Scientist: What surface does this antibody Fv cover on its target, a cupin domain-containing protein?

The target sequence is: MTEPLIRRAEDIDYEDVGAADGMRKGVLVDESHGAPTLAIRRFTLDPGASVPKHTNEIEHEQYVLAGEYVVGIGEEEHTVSAGDSLFIPAGTVHWYRNDGDEEGAFICAVPTGDDEIRLAEGD

The starting Fv is: VH: QVQLVQSGSELKKPGASVKVSCKASGYTITSYAMNWVRQAPGQGLEWMGWIDVQLDSITYAQGFTGRFVFSLDTSVSTAYLQISSLKAEDTAVYYCARYGRGRGRGKKVPGGLDVWGQGTTVTVSS VL: DIQMTQSPSTLSASVGDRVTITCRASQSISNRLAWYQQKPGKAPKLLIYKASNLASGVPSRFSGSGSGTEFTLTISSLQPDDFATYYCQQDLDAPFTFGQGTKLEIK

Modelled complex:
């Protein structure tokens, strides 16, 4: 039922993240492409970008592709750079700030399935 | 042009549930964070929380973790607030509001709550 | 949580007056402050975002200033349409708290 897929970099549509200043999101592959278990997204952080404190109902794992920026996780701040890996447990408060002059970027992997935000719930 | 239209006022008894709808038109609902704001009679504005699809985030203010549930149905461009186990103190006007993006220096920047629904009055009485 | 305190709570003024409303944050919020106007029975209306940017369609007699912890909304020459309640809100970090409001009344 599931077909193999290659999505070319130039075919990825990036959208501004509405709650953030200077963050964009590109969905690389997810359930809408037939991926049954995992979704992979790429996020970018402009120089000077800020993302407010928030939580997610699901865990997410990240791999830093580019730049050097600050991630707040719980009560601690961390500077991350290309090659670093992050695990953010479900429900953990986190935020981002790119104080540098270069674009930051990371891959974000999340489980597919029940996503409270995207489900047509309880009429 | 850009518009949020909420469902009509509700009169409920304690212990019941209510589901307030907020239909967006003139823009793509998933591109902006949808906020919920409460205003009890004669009181100020109280931020309840928001949904941001791009962050995969539903965030509730501390007093709203429990009986209050936000959801989104993108197929009909509608956000929902559900309140269960209604109490008299839930009597209020409930607003949905879009977190806007203003214009700044060659790019869009955070722009406050730029579009509001007309409000939905929920009255809870015995 | 970041607490937002407005002053005064009530302000009486006459048409043509210059009025100033102050909003104070419990910690620095940089310039992440918005101002709203609300008339009875109506939804709030955005006036100012990022402390000093005028929202679309808002008259130029409204202005905002400040950064860090102290912010002001100024109406340079009060008009009849300006009698309303005004709220500030920080949008730096959730929860995006509002001030308690300032009611502007006709003297």
């Amino acid at each position: 039922m599931t077909e193999p897929l290659i999505r070319r970099a130039e075919d990825i549509d990036y959208e501004d993240v509405g709650a953030a200043d200077g963050m964009r999101k590109g969905v690389l592959v997810d359930e809408s492409h037939g991926a049954p278990t995992l979704a992979i997204r790429r996020f970018t952080l402009d120089p000077g970008a800020s993302v407010p404190k928030h939580t997610n109902e699901i865990e997410h794992e990240q791999y830093v592709l580019a730049g050097e920026y600050v991630v707040g996780i719980g009560e601690e701040e961390h500077t991350v750079s290309a090659g670093d890996s992050l695990f953010i447990p479900a429900g953990t408060v986190h935020w981002y700030r790119n104080d540098g002059d270069e674009e930051g970027a990371f891959i974000c992997a999340v489980p597919t399935g029940d996503d409270e935000i995207r489900l047509a719930e309880g009429d | 042009q850009v518009q949020l239209v909420q469902s009509g006022s509700e009169l409920k008894k304690p212990g019941a549930s209510v589901k307030v709808s907020c239909k967006a038109s003139g823009y793509t609902i998933t591109s902006y964070a949808m906020n919920w704001v409460r205003q009890a009679p004669g009181q100020g504005l109280e931020w309840m929380g928001w949904i941001d699809v791009q962050l995969d985030s539903i965030t509730y203010a501390q007093g709203f973790t429990g009986r209050f549930v936000f959801s989104l149905d993108t197929s009909v461009s509608t956000a929902y607030l559900q309140i269960s186990s209604l109490k008299a103190e839930d009597t209020a006007v409930y607003y949905c509001a879009r977190y806007g993006r203003g214009r700044g220096r060659g790019k869009k920047v955070p722009g406050g709550l730029d579009v509001w629904g007309q409000g939905t009055t929920v009255t809870v009485s015995s | 949580d970041i607490q937002m305190t407005q002053s005064p709570s009530t302000l009486s003024a006459s048409v043509g007056d210059r009025v100033t409303i102050t909003c104070r944050a419990s910690q620095s919020i940089s310039n992440r402050l918005a101002w709203y106007q609300q008339k009875p029975g109506k939804a709030p209306k955005l006036l100012i975002y990022k402390a000093s940017n005028l929202a679309s369609g808002v008259p130029s007699r409204f202005s905002g200033s400040g950064s860090g912890t102290e912010f002001t909304l100024t109406i340079s020459s009060l008009q009849p349409d300006d009698f309303a309640t005004y709220y500030c809100q920080q949008d730096l970090d959730a929860p995006f708290t509002f001030g308690q409001g300032t009611k502007l009344e006709i003297k």

Colleague: It covers mostly loops, E15 to D21 and P52 to N56, along with the strand residues K25 and R41 and a stretch around I117. Numbering runs sequentially along each chain. Antibody residues carry HC or LC, for heavy or light chain, and the rest are the target's. All structures and binding effects here come from computational prediction, with nothing measured at the bench.

Scientist: The start is our first incumbent, the best design so far. What does HC L55V/LC F96A do, in CDR-H2 and CDR-L3?

Colleague: Predicted binding is about the same. HC V55 keeps the leucine's contacts with H54 and N56 but no longer reaches V17 or V51, and LC A96 lets go of P52. New contacts elsewhere, including HC I58 against E57, may compensate. The incumbent stays.

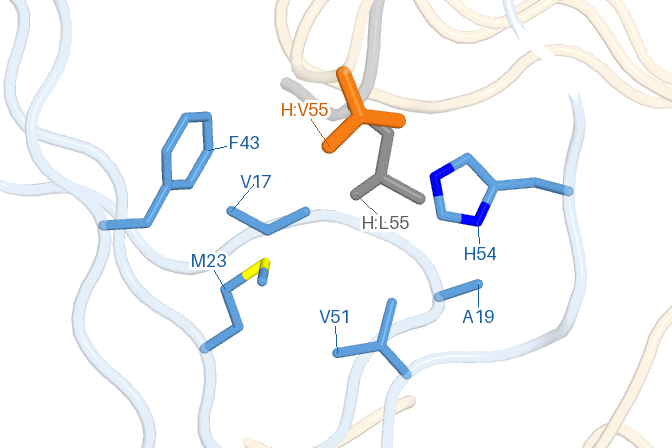
HC L55V is shown near V17, V51 and H54, with the old side chain gray, the new one orange and target residues blue. Each close-up shows one of several predicted models, with close polar atoms joined by dashes; the discussion ignores those that don't recur across predictions.

Scientist: And LC D93N, in CDR-L3?

Colleague: It is predicted to be tolerated, without displacing the incumbent. Asparagine still rests against K53 but loses the aspartate's hydrogen bond to that residue's backbone, suggesting that neither the bond nor the charge is essential.

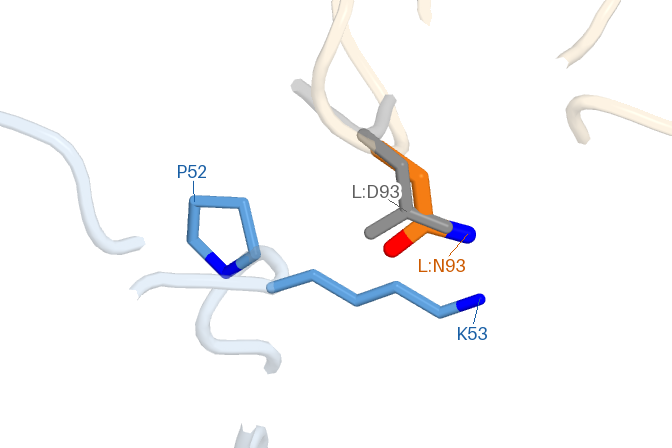
LC D93N is shown with P52 and K53.

Scientist: What about HC A33L/I51Y, in CDR-H1 and CDR-H2?

Colleague: This variant is predicted to bind far more weakly. In the incumbent, HC A33 grazes A19 and HC I51 lies against I117. Larger side chains may crowd these spots, but the variant has no reliable placement on the target, and neither mutation can be blamed alone.

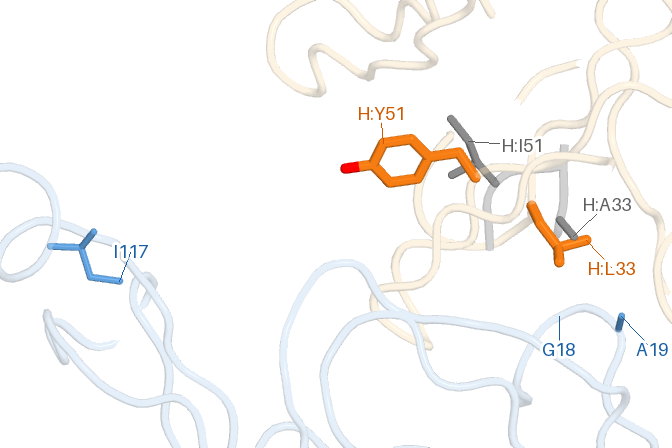
HC A33L/I51Y is shown with G18, A19 and I117.

Scientist: How does LC D93Y fare?

Colleague: Predicted binding is weaker, and the bound arrangement is uncertain. Since asparagine is tolerated, I suspect the ring's bulk beside K53 more than the lost charge.

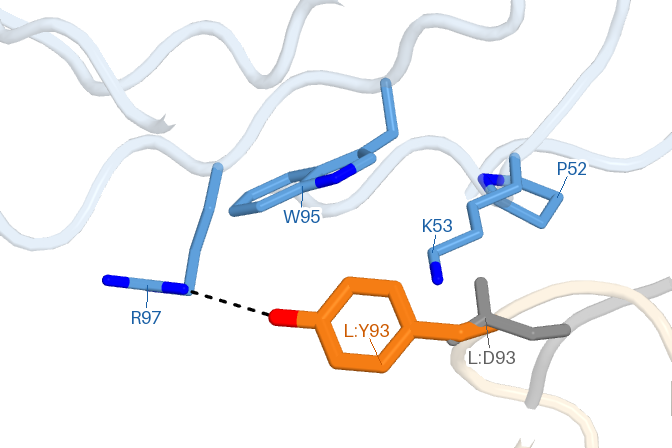
LC D93Y is shown with P52, K53, W95 and R97.

Scientist: What happens with HC L55W?

Colleague: It is predicted to be severely damaging. The leucine nestles among V17, V51 and H54, where the smaller valine is also accommodated. Tryptophan probably overfills that space, though no dependable structure shows how.

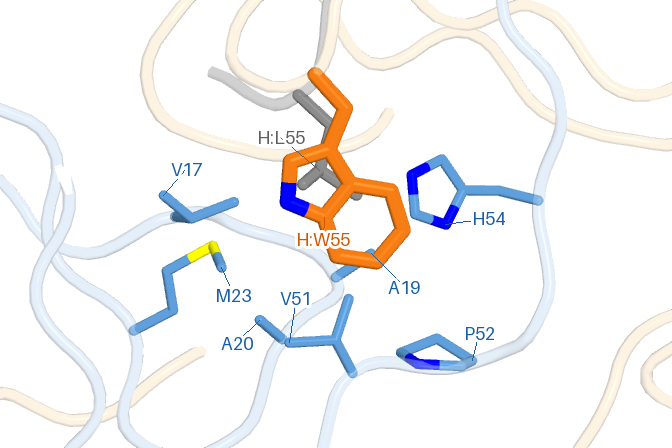
HC L55W is shown with V17, M23, V51 and H54.

Scientist: And LC F96V?

Colleague: The variant is predicted to bind more weakly, with no clear docking position. It removes the ring that lies against P52, and aromatic rings often pair well with proline. Yet alanine here is tolerated alongside HC L55V, so that contact alone does not explain the result.

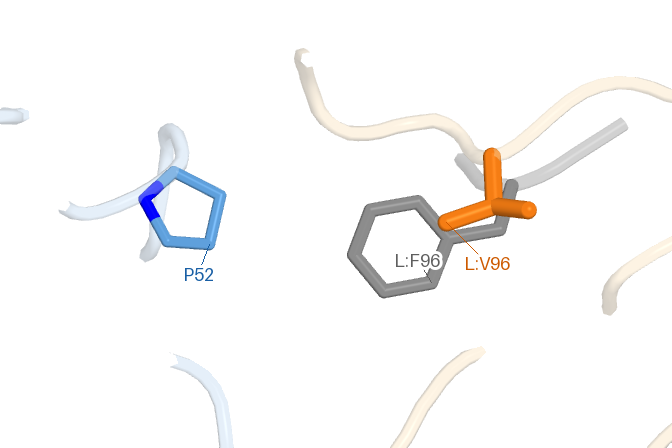
LC F96V is shown with P52.

Scientist: What does HC Q54L/G100R do, in CDR-H2 and CDR-H3?

Colleague: Predicted binding is stronger, and this becomes the incumbent. HC L54 trades glutamine's hydrogen bond to E15 for packing against it, while keeping the V17 contact and the backbone hydrogen bond to K25. HC R100 only brushes G18, where glycine makes no steady contact. Nearby, HC R101 gains a salt bridge with E15 and a hydrogen bond to the D16 backbone, although HC D52 loses A19 and HC L55 loses V51. Leucine plausibly suits the nonpolar V17, but the two mutations' effects cannot be separated.

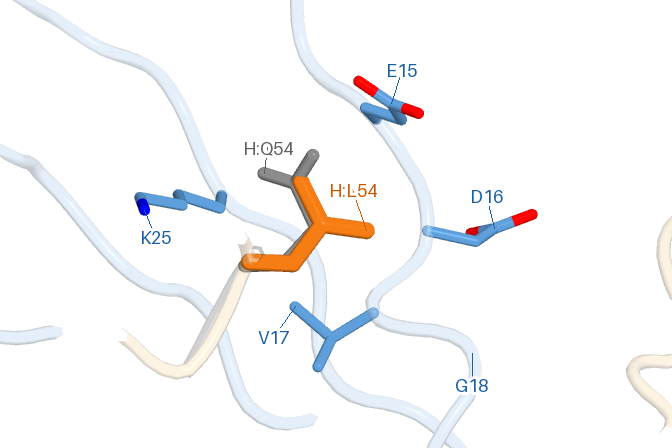
HC Q54L is shown with E15, V17 and K25.

Scientist: What does LC D93Y do on this background?

Colleague: Predicted binding is far weaker. The incumbent's aspartate still packs against K53 and bonds to its backbone, whereas the tyrosine variant cannot be placed with confidence. That again suggests limited room.

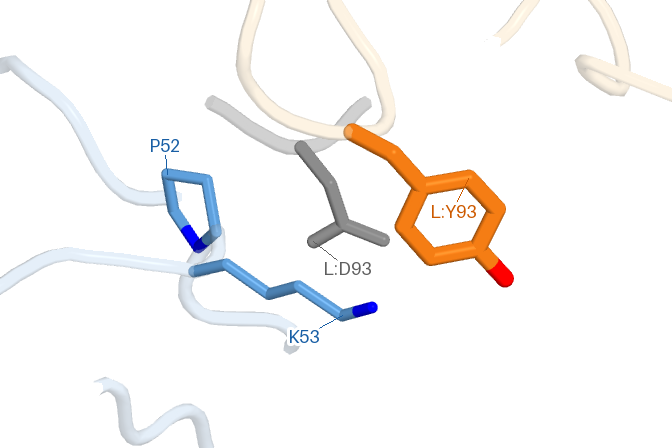
LC D93Y is shown with P52 and K53.

Scientist: How about LC I29V, in CDR-L1?

Colleague: Predicted binding is essentially unchanged. Neither side chain steadily touches the target, and a new contact between HC W50 and P52 brings no clear benefit. The mutation is not kept.

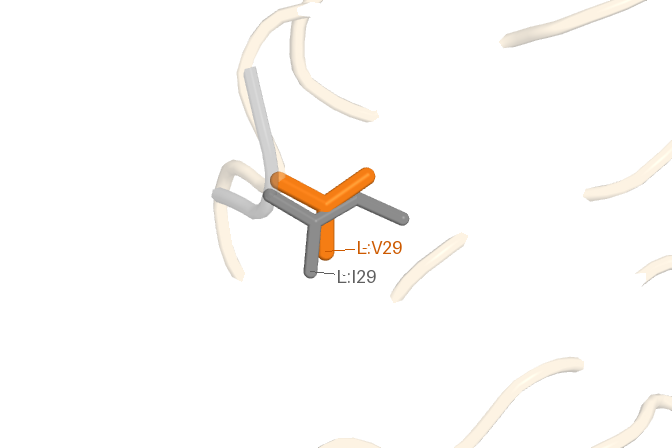
LC I29V is shown with no target residue close enough to draw.

Scientist: And HC I58W/LC D93Y?

Colleague: The pair is predicted to be very damaging, leaving no trustworthy complex. In CDR-H2, HC I58 lies against E57 and R118, and its backbone bonds to T55. Tryptophan might disturb that fit, but LC D93Y alone already causes a large predicted loss.

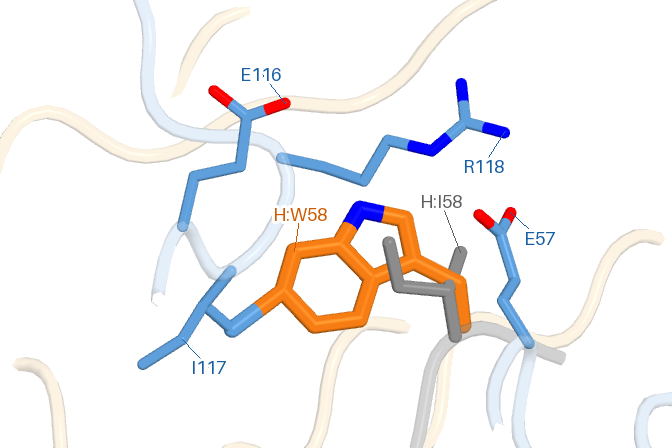
HC I58W is shown with E57, I117 and R118.

Scientist: What about HC S57A/LC D93L?

Colleague: This variant is predicted to bind much more weakly, and its position on the target is unresolved. Alanine removes the CDR-H2 hydroxyl that bonds to the T55 backbone, while leucine puts a nonpolar group beside K53. Either or both could be responsible.

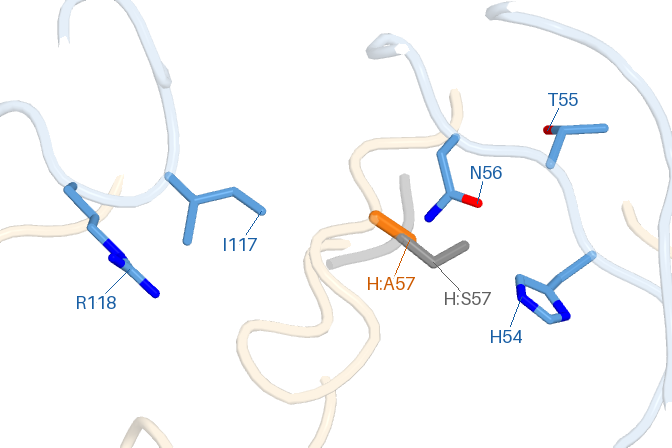
HC S57A is shown with H54, T55 and N56.

Scientist: How does HC T28D fare, in CDR-H1?

Colleague: It is predicted to be neutral, so the incumbent stays. Neither residue engages the target. Elsewhere, HC W50 picks up P52 and HC R101 loses its salt bridge with E15.

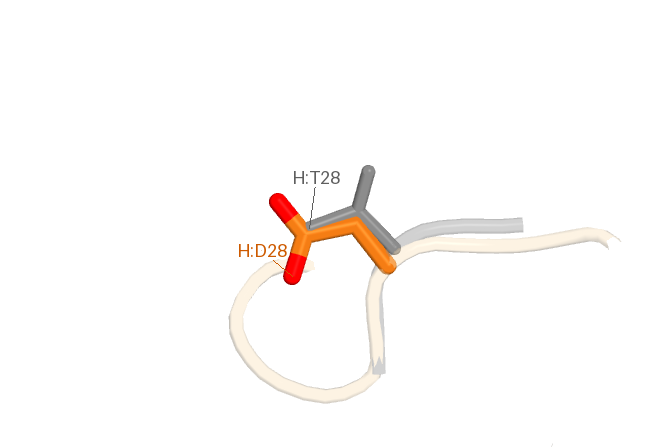
HC T28D is shown with no target residue close enough to draw.

Scientist: What happens with HC L54Y?

Colleague: Predicted binding is weaker. Tyrosine keeps the leucine's contacts, adds a hydrogen bond to E15 and reaches D16, so more contacts need not mean a better design. The salt bridge from HC R101 to E15 disappears, but HC T28D loses it without penalty, so the contacts leave this result unexplained.

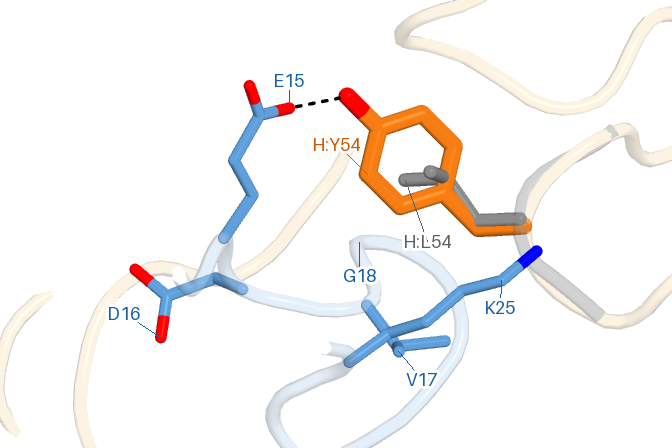
HC L54Y is shown with E15, D16, V17 and K25.

Scientist: And HC Y99L, in CDR-H3?

Colleague: It is predicted to be advantageous and joins the incumbent. Tyrosine touches G18 and A19, whereas leucine keeps only A19. HC W50 gains P52 and HC V109 gains D21, while HC R101 gives up its bridge to E15. The smaller side chain may let neighbouring residues settle closer to the target.

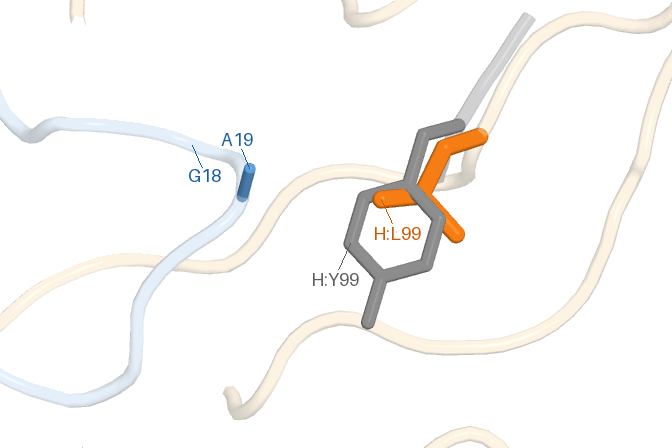
HC Y99L is shown with G18 and A19.

Scientist: What about HC K108E, in the same loop?

Colleague: The variant is predicted to bind more tightly and becomes the incumbent. Lysine has no lasting target contact, and glutamate only skims D21, itself acidic, so direct contacts do not explain the gain. Perhaps the charge reversal eases repulsion within this very basic antibody loop.

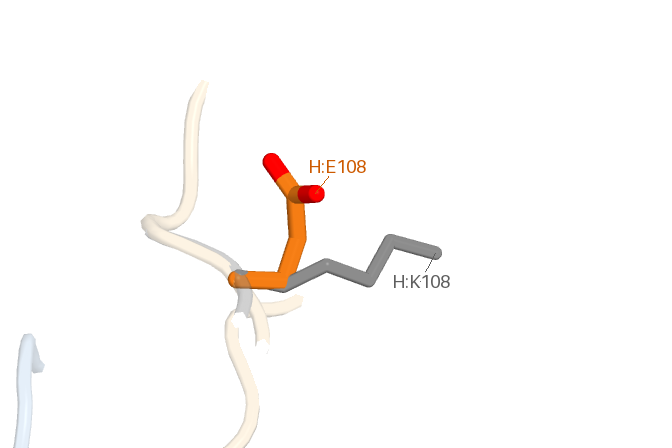
HC K108E is shown with no target residue close enough to draw.

Scientist: Which design is best overall?

Colleague: It carries HC Q54L/Y99L/G100R/K108E with an unchanged LC, and its predicted binding is far stronger than the start's.

Its sequence is: VH: QVQLVQSGSELKKPGASVKVSCKASGYTITSYAMNWVRQAPGQGLEWMGWIDVLLDSITYAQGFTGRFVFSLDTSVSTAYLQISSLKAEDTAVYYCARLRRGRGRGKEVPGGLDVWGQGTTVTVSS VL: DIQMTQSPSTLSASVGDRVTITCRASQSISNRLAWYQQKPGKAPKLLIYKASNLASGVPSRFSGSGSGTEFTLTISSLQPDDFATYYCQQDLDAPFTFGQGTKLEIK

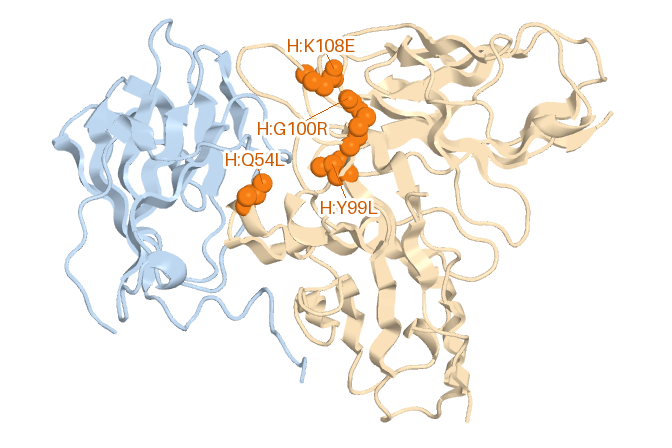
The whole final complex is shown with the target pale blue, the binder pale orange and the mutated side chains as orange spheres.

Scientist: So what does this target want from a binder?

Colleague: The predictions favor an interface built around CDR-H2. Medium-sized nonpolar side chains at HC 54 and HC 55 cover V17, with HC L55 also against H54. The acidic HC D56 pairs with K25 and R41, and HC S57, HC I58 and HC T59 hydrogen-bond to T55. In CDR-H3, they favor leucine over tyrosine at HC 99, against A19, and glutamate over lysine at HC 108. HC R105 forms salt bridges with D46 and E103, although neither it nor HC D56 is tested by mutation. HC W50 and LC F96 set their rings against P52, and a small polar residue suits LC 93, beside K53.

The predictions argue against large aromatics at HC 54, HC 55 and LC 93, valine at LC 96, and enlarging HC 33 and HC 51 together. At these target loops, they favor modest side chains that fit over added bulk.